# Fitting a nanobody to a Mob1/phocein family protein

This site asks a binder to satisfy several kinds of chemistry at once: a cluster of positive charges on a helix, a short strand with exposed backbone and greasy side chains, and largely polar loops. The target is a Mob1/phocein family protein from Strongyloidea, and the binder is a nanobody. Every structure and effect described here is computed rather than measured.

Target sequence: MYGVIAEVCTKQSCPTMSGGSKYEYLWQDGAEYKKPTRVAAPDYMMLLMDWIEVRINDENIFPTSTNVPFPKDFRQICKKILTRLFRVFVHVYIHHFDRLVDIGAVCFVP

Starting nanobody: EVQLVESGGGLVQAGDSLRLSCTASGRTDSIVAMAWFRQAPGKEREFVSVIYLFDGDSDYADSVRGRFSISADSAKNTVYLQMNSLKPEDTAVYYCAVLEPSGSSTAFGEDLFKHWGQGTQVTVSS

Computed backbone of the complex, before any changes:
């Protein structure tokens, strides 16, 4: 899905990470983006996937040993990951719906 | 047109807590996020925290992460900043600001926020 959407979701077509005319999301990660930063939607998606990957691979969040407990804030971390991932689905659904129909990810219903 | 009114500032001692509030009025239907910035004497205005009103997600500057907590009451168009374990370094004027959707311009930090409150003074003594 991500690679197929990249053909239509570009810096030119989607210069902000938005959901329709009412919602916009700024990127911030405490590293290269210490301040809230406006980025194009494809850049936001790439940054987010890297951010998620770092967290999924962090043994202090997702332990690889059955003897190591999850952190106290595990649910909050998971909620933040899912909340931010949902932004990607909202953007794609609102702004790239025709592409979703073309690849068979959704049914077109009159 | 959006108007922002901050409250809750004051003089406290190190280790104390304060809760700031900011109420938005006027044309609030286009507000995407509300944020807190602060400006210490002789320094530039710096980002403190943001909350996105649609999904409740929030973020913080590293200097306040773990000590400050941002929340919103959408029924009252009000955002709160709970400031715990205050330090003298937190002394500043705290400003509420709003993010509205805008065109394709690239910007960051305070330049992204169009409407600002008048600020509320927080002073933390040793």
């Amino acid at each position: 899905m991500y690679g197929v959407i990249a053909e239509v979701c570009t810096k030119q077509s989607c210069p902000t990470m938005s959901g329709g005319s009412k919602y916009e999301y700024l990127w911030q990660d405490g590293a290269e983006y210490k301040k809230p930063t406006r980025v194009a939607a494809p850049d936001y998606m790439m940054l987010l996937m890297d951010w998620i990957e770092v967290r999924i691979n962090d043994e202090n969040i997702f332990p690889t040993s059955t003897n190591v407990p999850f952190p106290k804030d595990f649910r909050q971390i998971c909620k933040k990951i899912l909340t931010r991932l949902f932004r990607v689905f909202v953007h794609v659904y609102i702004h790239h719906f025709d592409r979703l129909v073309d690849i068979g990810a959704v049914c077109f219903v009159p | 047109e959006v108007q922002l009114v901050e409250s809750g500032g004051g003089l406290v001692q190190a280790g104390d807590s304060l809760r700031l509030s900011c109420t938005a009025s006027g044309r609030t239907d286009s507000i995407v996020a509300m944020a807190w910035f602060r400006q210490a004497p002789g320094k530039e205005r710096e980002f403190v925290s943001v909350i996105y009103l649609f999904d409740g997600d929030s973020d913080y500057a590293d200097s306040v992460r773990g000590r400050f907590s941002i929340s919103a009451d959408s029924a009252k168009n009000t955002v709160y900043l709970q400031m715990n374990s205050l330090k003298p370094e937190d002394t500043a004027v705290y400003y509420c600001a709003v993010l509205e959707p805008s065109g394709s311009s690239t910007a960051f930090g305070e330049d992204l926020f169009k409407h600002w409150g008048q600020g509320t003074q927080v002073t933390v003594s040793s």

Numbering runs sequentially along each chain, without an antibody scheme. At the start, the nanobody's CDR2 loop faces the target's strand (Glu24 to Leu26) and basic helix (Lys80, Arg84 and Arg87), while CDR3 reaches the flanking loops. Each design mutates the incumbent, the best nanobody so far, and its mutations carry forward only if it replaces that incumbent.

## Design 1: positions 54 and 104

Changing phenylalanine 54 to leucine in CDR2 and serine 104 to arginine in CDR3 is predicted to be neutral for affinity. Leu54 rests against target Tyr23 as the phenylalanine does, so this contact appears not to need a ring. Neither residue at 104 holds a lasting contact.

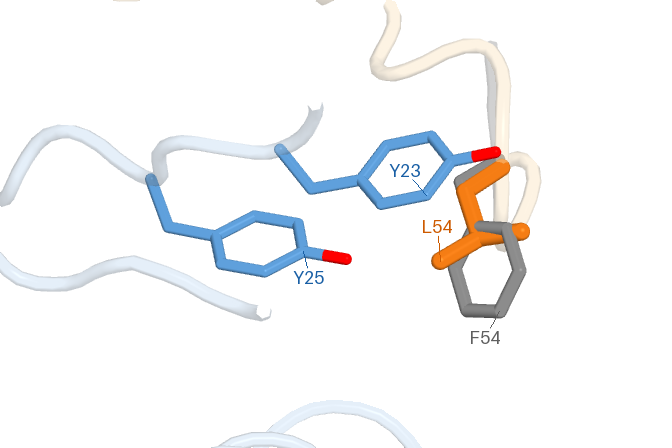
Phenylalanine 54 to leucine beside Tyr23 and Tyr25, with the old side chain gray, the new one orange and target residues blue. Only one of the repeated predictions is pictured each time, with dashes for its possible hydrogen bonds; the discussion ignores those that don't recur across predictions.

## Design 2: position 107

With alanine 107 changed to glycine in CDR3, the modelled complex is likely tighter, and this design becomes the incumbent. Both residues make a backbone hydrogen bond with target Arg38. Binder Pro101 loses target Lys22 and binder Ser102 loses its bond to Arg38, so the contacts do not explain the gain. Glycine may let the loop adopt a less strained shape.

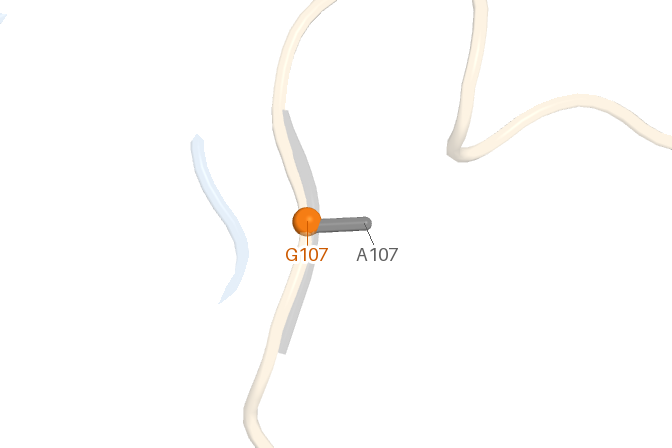
Alanine 107 to glycine, with no target residue near enough to draw.

## Design 3: positions 32 and 108

Predicted binding with valine 32 to alanine in CDR1 and phenylalanine 108 to leucine in CDR3 surpasses the incumbent's, and both mutations carry forward. Val32 lies against target Lys22 and Tyr23, whereas Ala32 meets Tyr23 and Glu24. Leu108 keeps the phenylalanine's contacts with target Lys35 and Thr37, and binder Pro101 gains target Ser21 and Lys22. Smaller side chains may let the loops settle closer, though neither mutation can be credited alone.

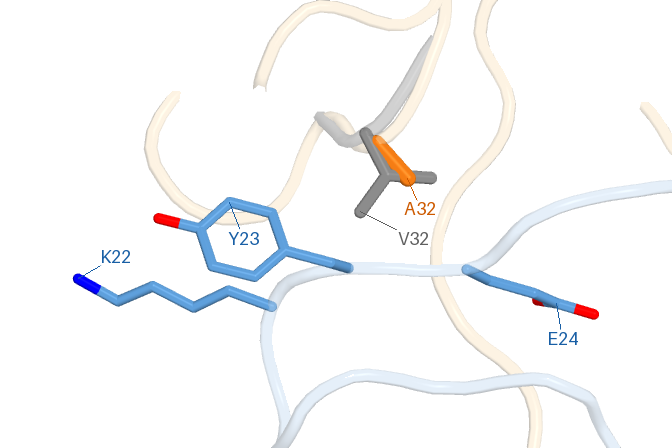
Valine 32 to alanine beside target Lys22, Tyr23 and Glu24.

## Design 4: positions 99 and 107

Calculations indicate that leucine 99 to asparagine with glycine 107 to arginine, both in CDR3, disfavors complex formation. Leu99 sits against target Leu26, which the polar asparagine only grazes. Arg107 finds no stable partner, and binder Ser102 loses the backbone bonds it makes in the incumbent to target Thr16 and Glu24. Lost hydrophobic packing could be responsible, as could a new positive charge near target Arg38.

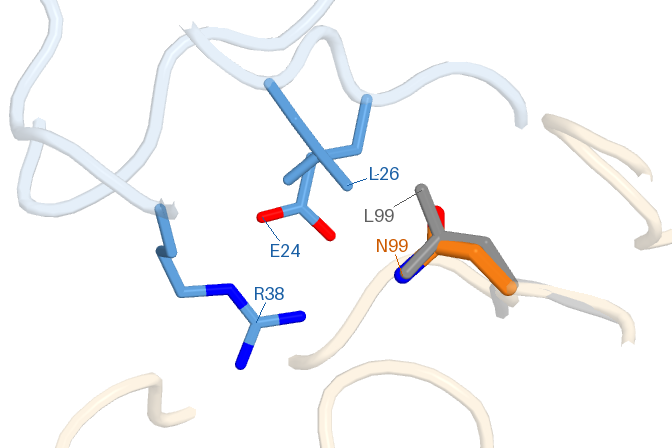
Leucine 99 to asparagine beside target Glu24, Leu26 and Arg38.

## Design 5: positions 54 and 102

For phenylalanine 54 to glycine with serine 102 to asparagine in CDR3, the computed verdict is an improved binder and a new incumbent. Gly54 largely gives up target Tyr23. Asn102, like the serine, bonds to target Thr16 and Glu24, and it adds a hydrogen bond to the Gly20 backbone, plausibly through its amide's longer reach. Binder Tyr52 also gains packing against target Leu26. Either mutation may contribute.

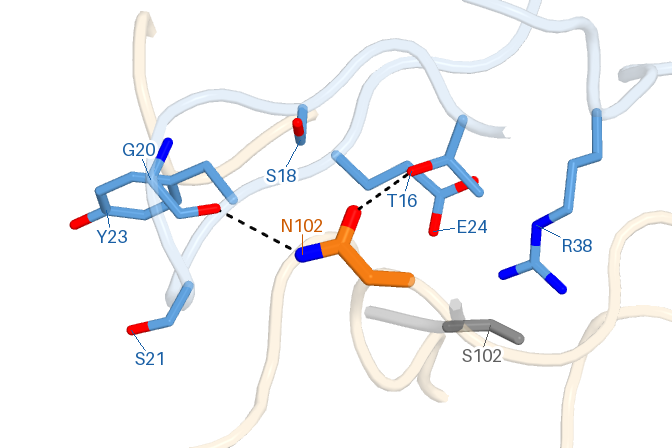
Serine 102 to asparagine among target Thr16, Ser18, Gly20, Ser21, Tyr23, Glu24 and Arg38.

## Design 6: positions 105 and 109

Serine 105 to tyrosine with glycine 109 to threonine, both in CDR3, leaves predicted affinity about the same. A glancing contact at 105 becomes a backbone hydrogen bond to target Arg38. Thr109 still bonds to the target's Pro36 backbone and adds packing on Lys35 and Pro36, while binder Glu110 pairs with Lys35. These gains may be offset as binder Leu108 and Leu112 leave target Thr37.

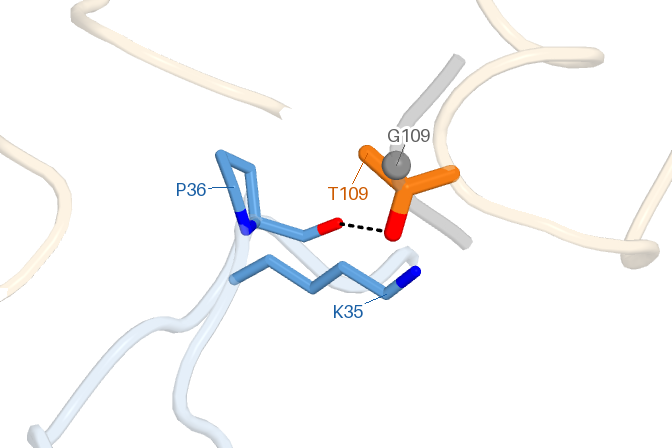
Glycine 109 to threonine beside target Lys35 and Pro36.

## Design 7: positions 107 and 109

The complex bearing glycine 107 to leucine and glycine 109 to phenylalanine is predicted to be far looser. The nanobody shifts position: Leu107 has no steady partner, and Phe109 trades the backbone bond with target Pro36 for a faint touch on Tyr93. Packing on target Gln28 and Thr37 also suffers. This stretch of CDR3 probably cannot accommodate so much bulk.

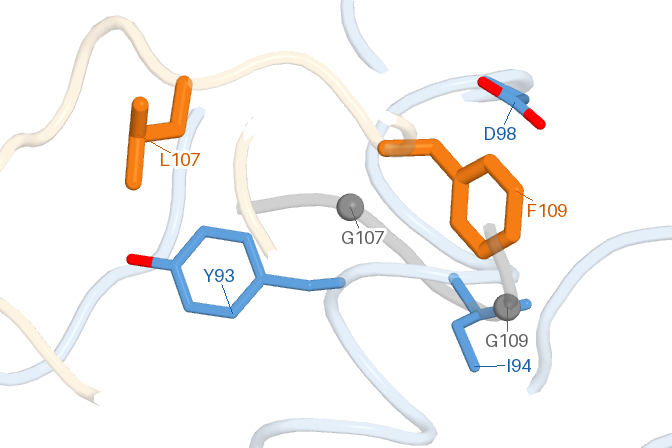
Glycine 107 to leucine and glycine 109 to phenylalanine near target Tyr93, Ile94 and Asp98, with the old binder laid onto the new pose.

## Design 8: positions 52 and 59

Modelled binding with tyrosine 52 to phenylalanine and aspartate 59 to asparagine, both in CDR2, falls far behind the incumbent's. No reliable arrangement emerges, so only the old contacts offer clues. Tyr52 lies against target Tyr25 and Leu26 and bonds to the Leu26 backbone, while Asp59 forms a salt bridge with target Arg84. Removing the hydroxyl and the charge together may weaken two anchors at once.

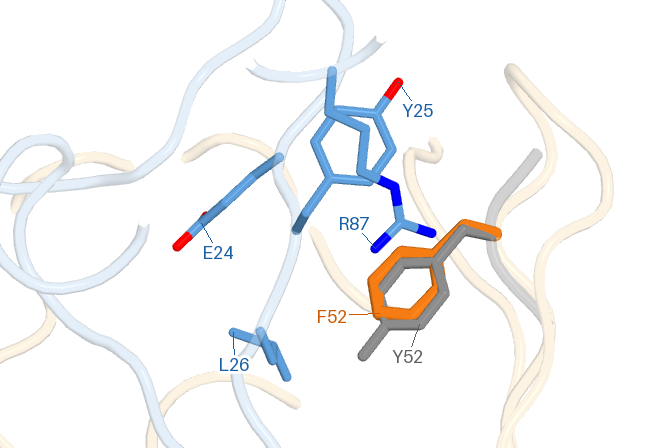
Tyrosine 52 to phenylalanine, laid onto the earlier pose beside target Glu24, Tyr25, Leu26 and Arg87.

## Design 9: position 101

By calculation, proline 101 to glutamate in CDR3 strongly disfavors the complex. Proline contacts target Lys22 and Tyr23; glutamate meets Ser21 and Lys22 without forming a salt bridge. Binder Asn102 also loses its bond to target Gly20. The rigid proline ring probably holds this turn in place, and a carboxylate near target Glu24 may add to the cost.

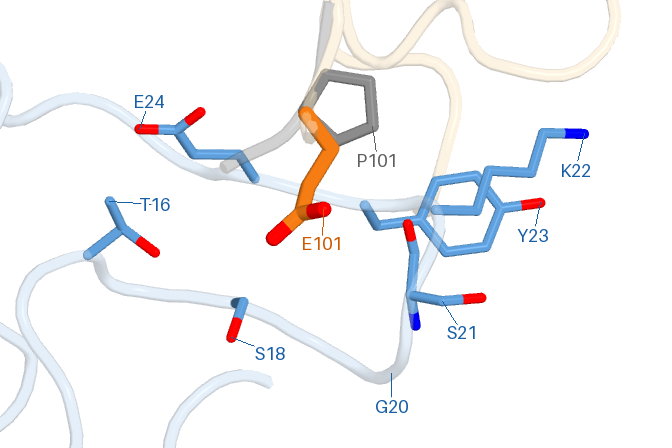
Proline 101 to glutamate among target Thr16, Ser18 and Gly20 through Glu24.

## Design 10: positions 103 and 108

Glycine 103 to valine with leucine 108 to phenylalanine, both in CDR3, gives a binder predicted to be about equivalent. Where Gly103 only brushes the target, Val103 makes a backbone bond to Arg38. Phe108 covers target Lys35 and Thr37 just as leucine does, suggesting that either hydrophobic side chain serves.

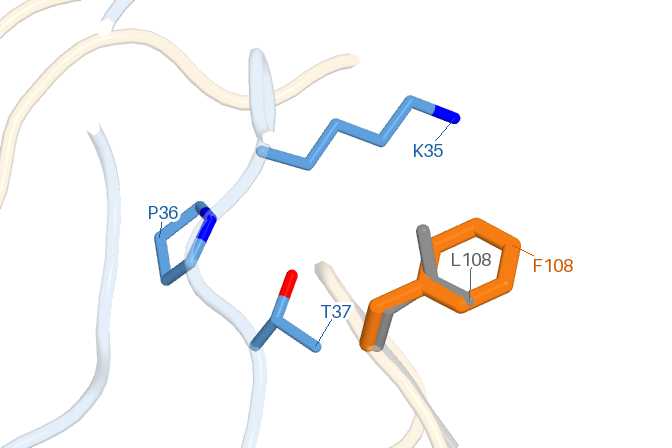
Leucine 108 to phenylalanine beside target Lys35, Pro36 and Thr37.

## Design 11: positions 103 and 109

Glycine 103 to aspartate with glycine 109 to tyrosine sharply reduces predicted affinity. Asp103 forms salt bridges with target Arg84 and Arg87, away from the glycine's neighbors, while Tyr109 abandons target Pro36 and skims Tyr23. Binder Phe47, Asp57 and Leu108 all lose packing. The new salt bridges appear to belong to a displaced, poorer fit, and an aromatic residue at 109 is again a suspect.

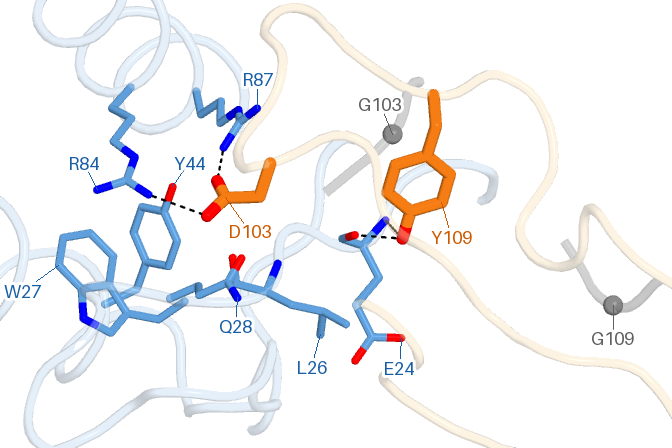
Glycine 103 to aspartate and glycine 109 to tyrosine near target Glu24, Leu26, Trp27, Gln28, Tyr44, Arg84 and Arg87, with the old binder laid onto the new pose.

## Design 12: positions 57 and 101

With aspartate 57 to tryptophan in CDR2 and proline 101 to phenylalanine, the complex is expected to be much looser. The model cannot place this nanobody with confidence. Asp57 pairs with target Lys80, Arg84 and Arg87, which a large neutral ring cannot do. That loss is probably costly, but removing the proline from beside target Lys22 and Tyr23 could also account for the result.

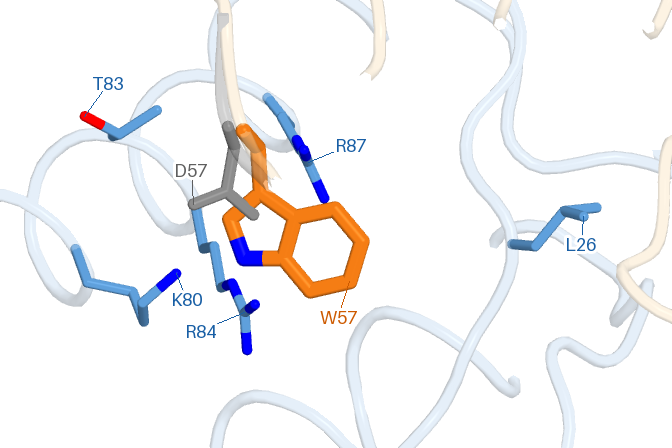
Aspartate 57 to tryptophan, laid onto the earlier pose beside target Leu26, Lys80, Thr83, Arg84 and Arg87.

## Design 13: position 52

Predicted binding by the tyrosine 52 to lysine variant trails the incumbent's by a wide margin, and no dependable complex emerges. This single mutation removes both the ring that covers target Tyr25 and Leu26 and the hydroxyl suited to the strand's backbone. Its positive charge may also be repelled by target Arg87.

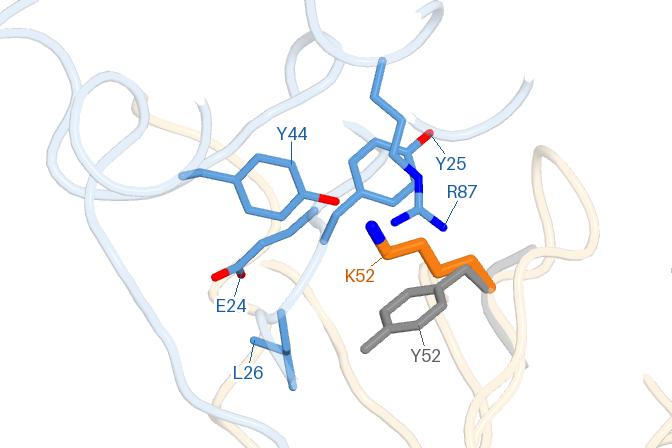
Tyrosine 52 to lysine, laid onto the earlier pose beside target Glu24, Tyr25, Leu26, Tyr44 and Arg87.

## Design 14: position 57

Calculations find aspartate 57 to glutamate roughly neutral toward complex formation. Glutamate preserves the salt bridges to target Lys80, Arg84 and Arg87 and extends its packing to Lys80 and Thr83. The flexible basic side chains can apparently meet a carboxylate at either length.

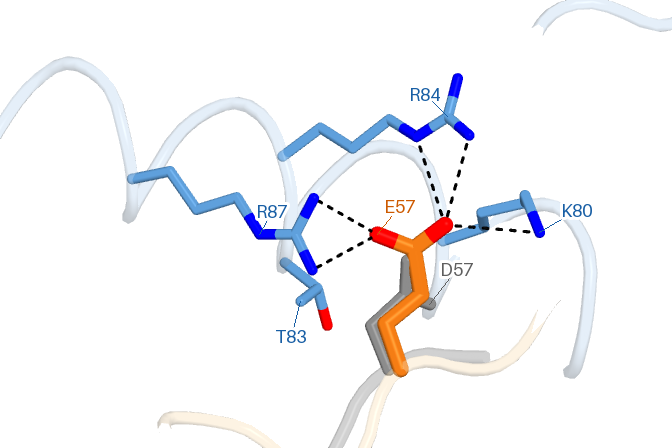
Aspartate 57 to glutamate beside target Lys80, Thr83, Arg84 and Arg87.

## Design 15: positions 29 and 59

Aspartate 29 to lysine in CDR1 with aspartate 59 to asparagine yields a comparable binder in the model. Position 29 goes from grazing target Lys22 to making no stable contact. Asn59 stays against target Gln28 and replaces the Arg84 salt bridge with a hydrogen bond, although binder Tyr60 loses its backbone bond to Gln28. The charge at 59 seems dispensable while Tyr52 is present.

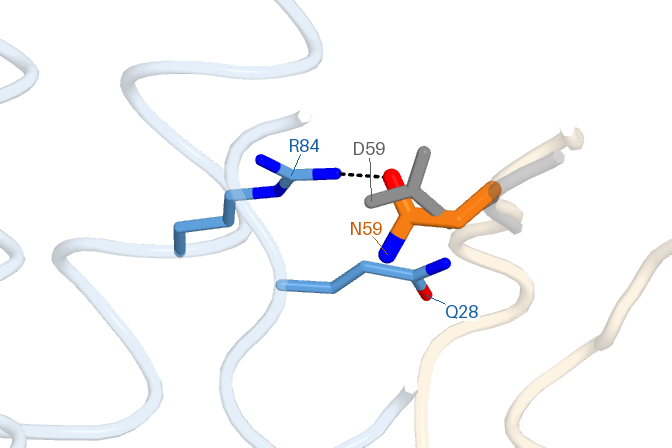
Aspartate 59 to asparagine beside target Gln28 and Arg84.

## Design 16: positions 52 and 103

Tyrosine 52 to phenylalanine with glycine 103 to alanine lowers predicted affinity. Phe52 retains the packing on target Tyr25 and Leu26 but loses the hydrogen bond to the Leu26 backbone. Ala103 remains as peripheral as glycine. Since design 10 tolerates the larger valine at 103, the missing hydroxyl is the likelier cause, though it is never tested alone.

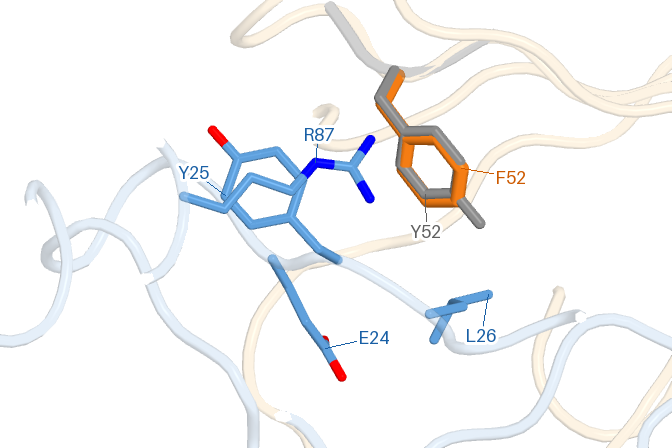
Tyrosine 52 to phenylalanine beside target Glu24, Tyr25, Leu26 and Arg87.

## What the predictions favor

Design 5 is the best overall, with a confidently modelled interface and far better predicted binding than the start. It carries valine 32 to alanine, phenylalanine 54 to glycine, serine 102 to asparagine, alanine 107 to glycine and phenylalanine 108 to leucine.

Final nanobody: EVQLVESGGGLVQAGDSLRLSCTASGRTDSIAAMAWFRQAPGKEREFVSVIYLGDGDSDYADSVRGRFSISADSAKNTVYLQMNSLKPEDTAVYYCAVLEPNGSSTGLGEDLFKHWGQGTQVTVSS

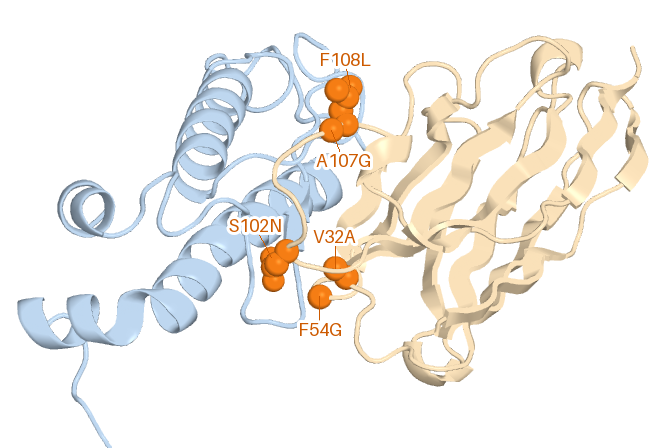
The final complex, with the target pale blue, the binder pale orange and side chains that differ from the start as orange spheres.

At the target's strand, the predictions favor binder Tyr52, supplying both a ring and a hydroxyl, with hydrophobic Leu99, Leu112 and Phe113 gathered around target Leu26. The basic helix suits either aspartate or glutamate at binder position 57, supported by Asp55 and by aspartate or asparagine at 59.

Against the target's loops, the favored binder has a rigid Pro101, a hydrogen-bonding Asn102, and leucine or phenylalanine at 108. Small residues suit 32, 54 and 107, although only Gly107 is tested alone. Position 109 needs to keep its bond to target Pro36, as glycine and threonine do.

The clearest mutations to avoid are lysine at 52 and glutamate at 101. Paired mutations also caution against losing the hydroxyl at 52, the acid at 57 or the leucine at 99, and against bulk at 107 or aromatic rings at 109. Extra salt bridges bring no predicted benefit when they come at the expense of the existing fit.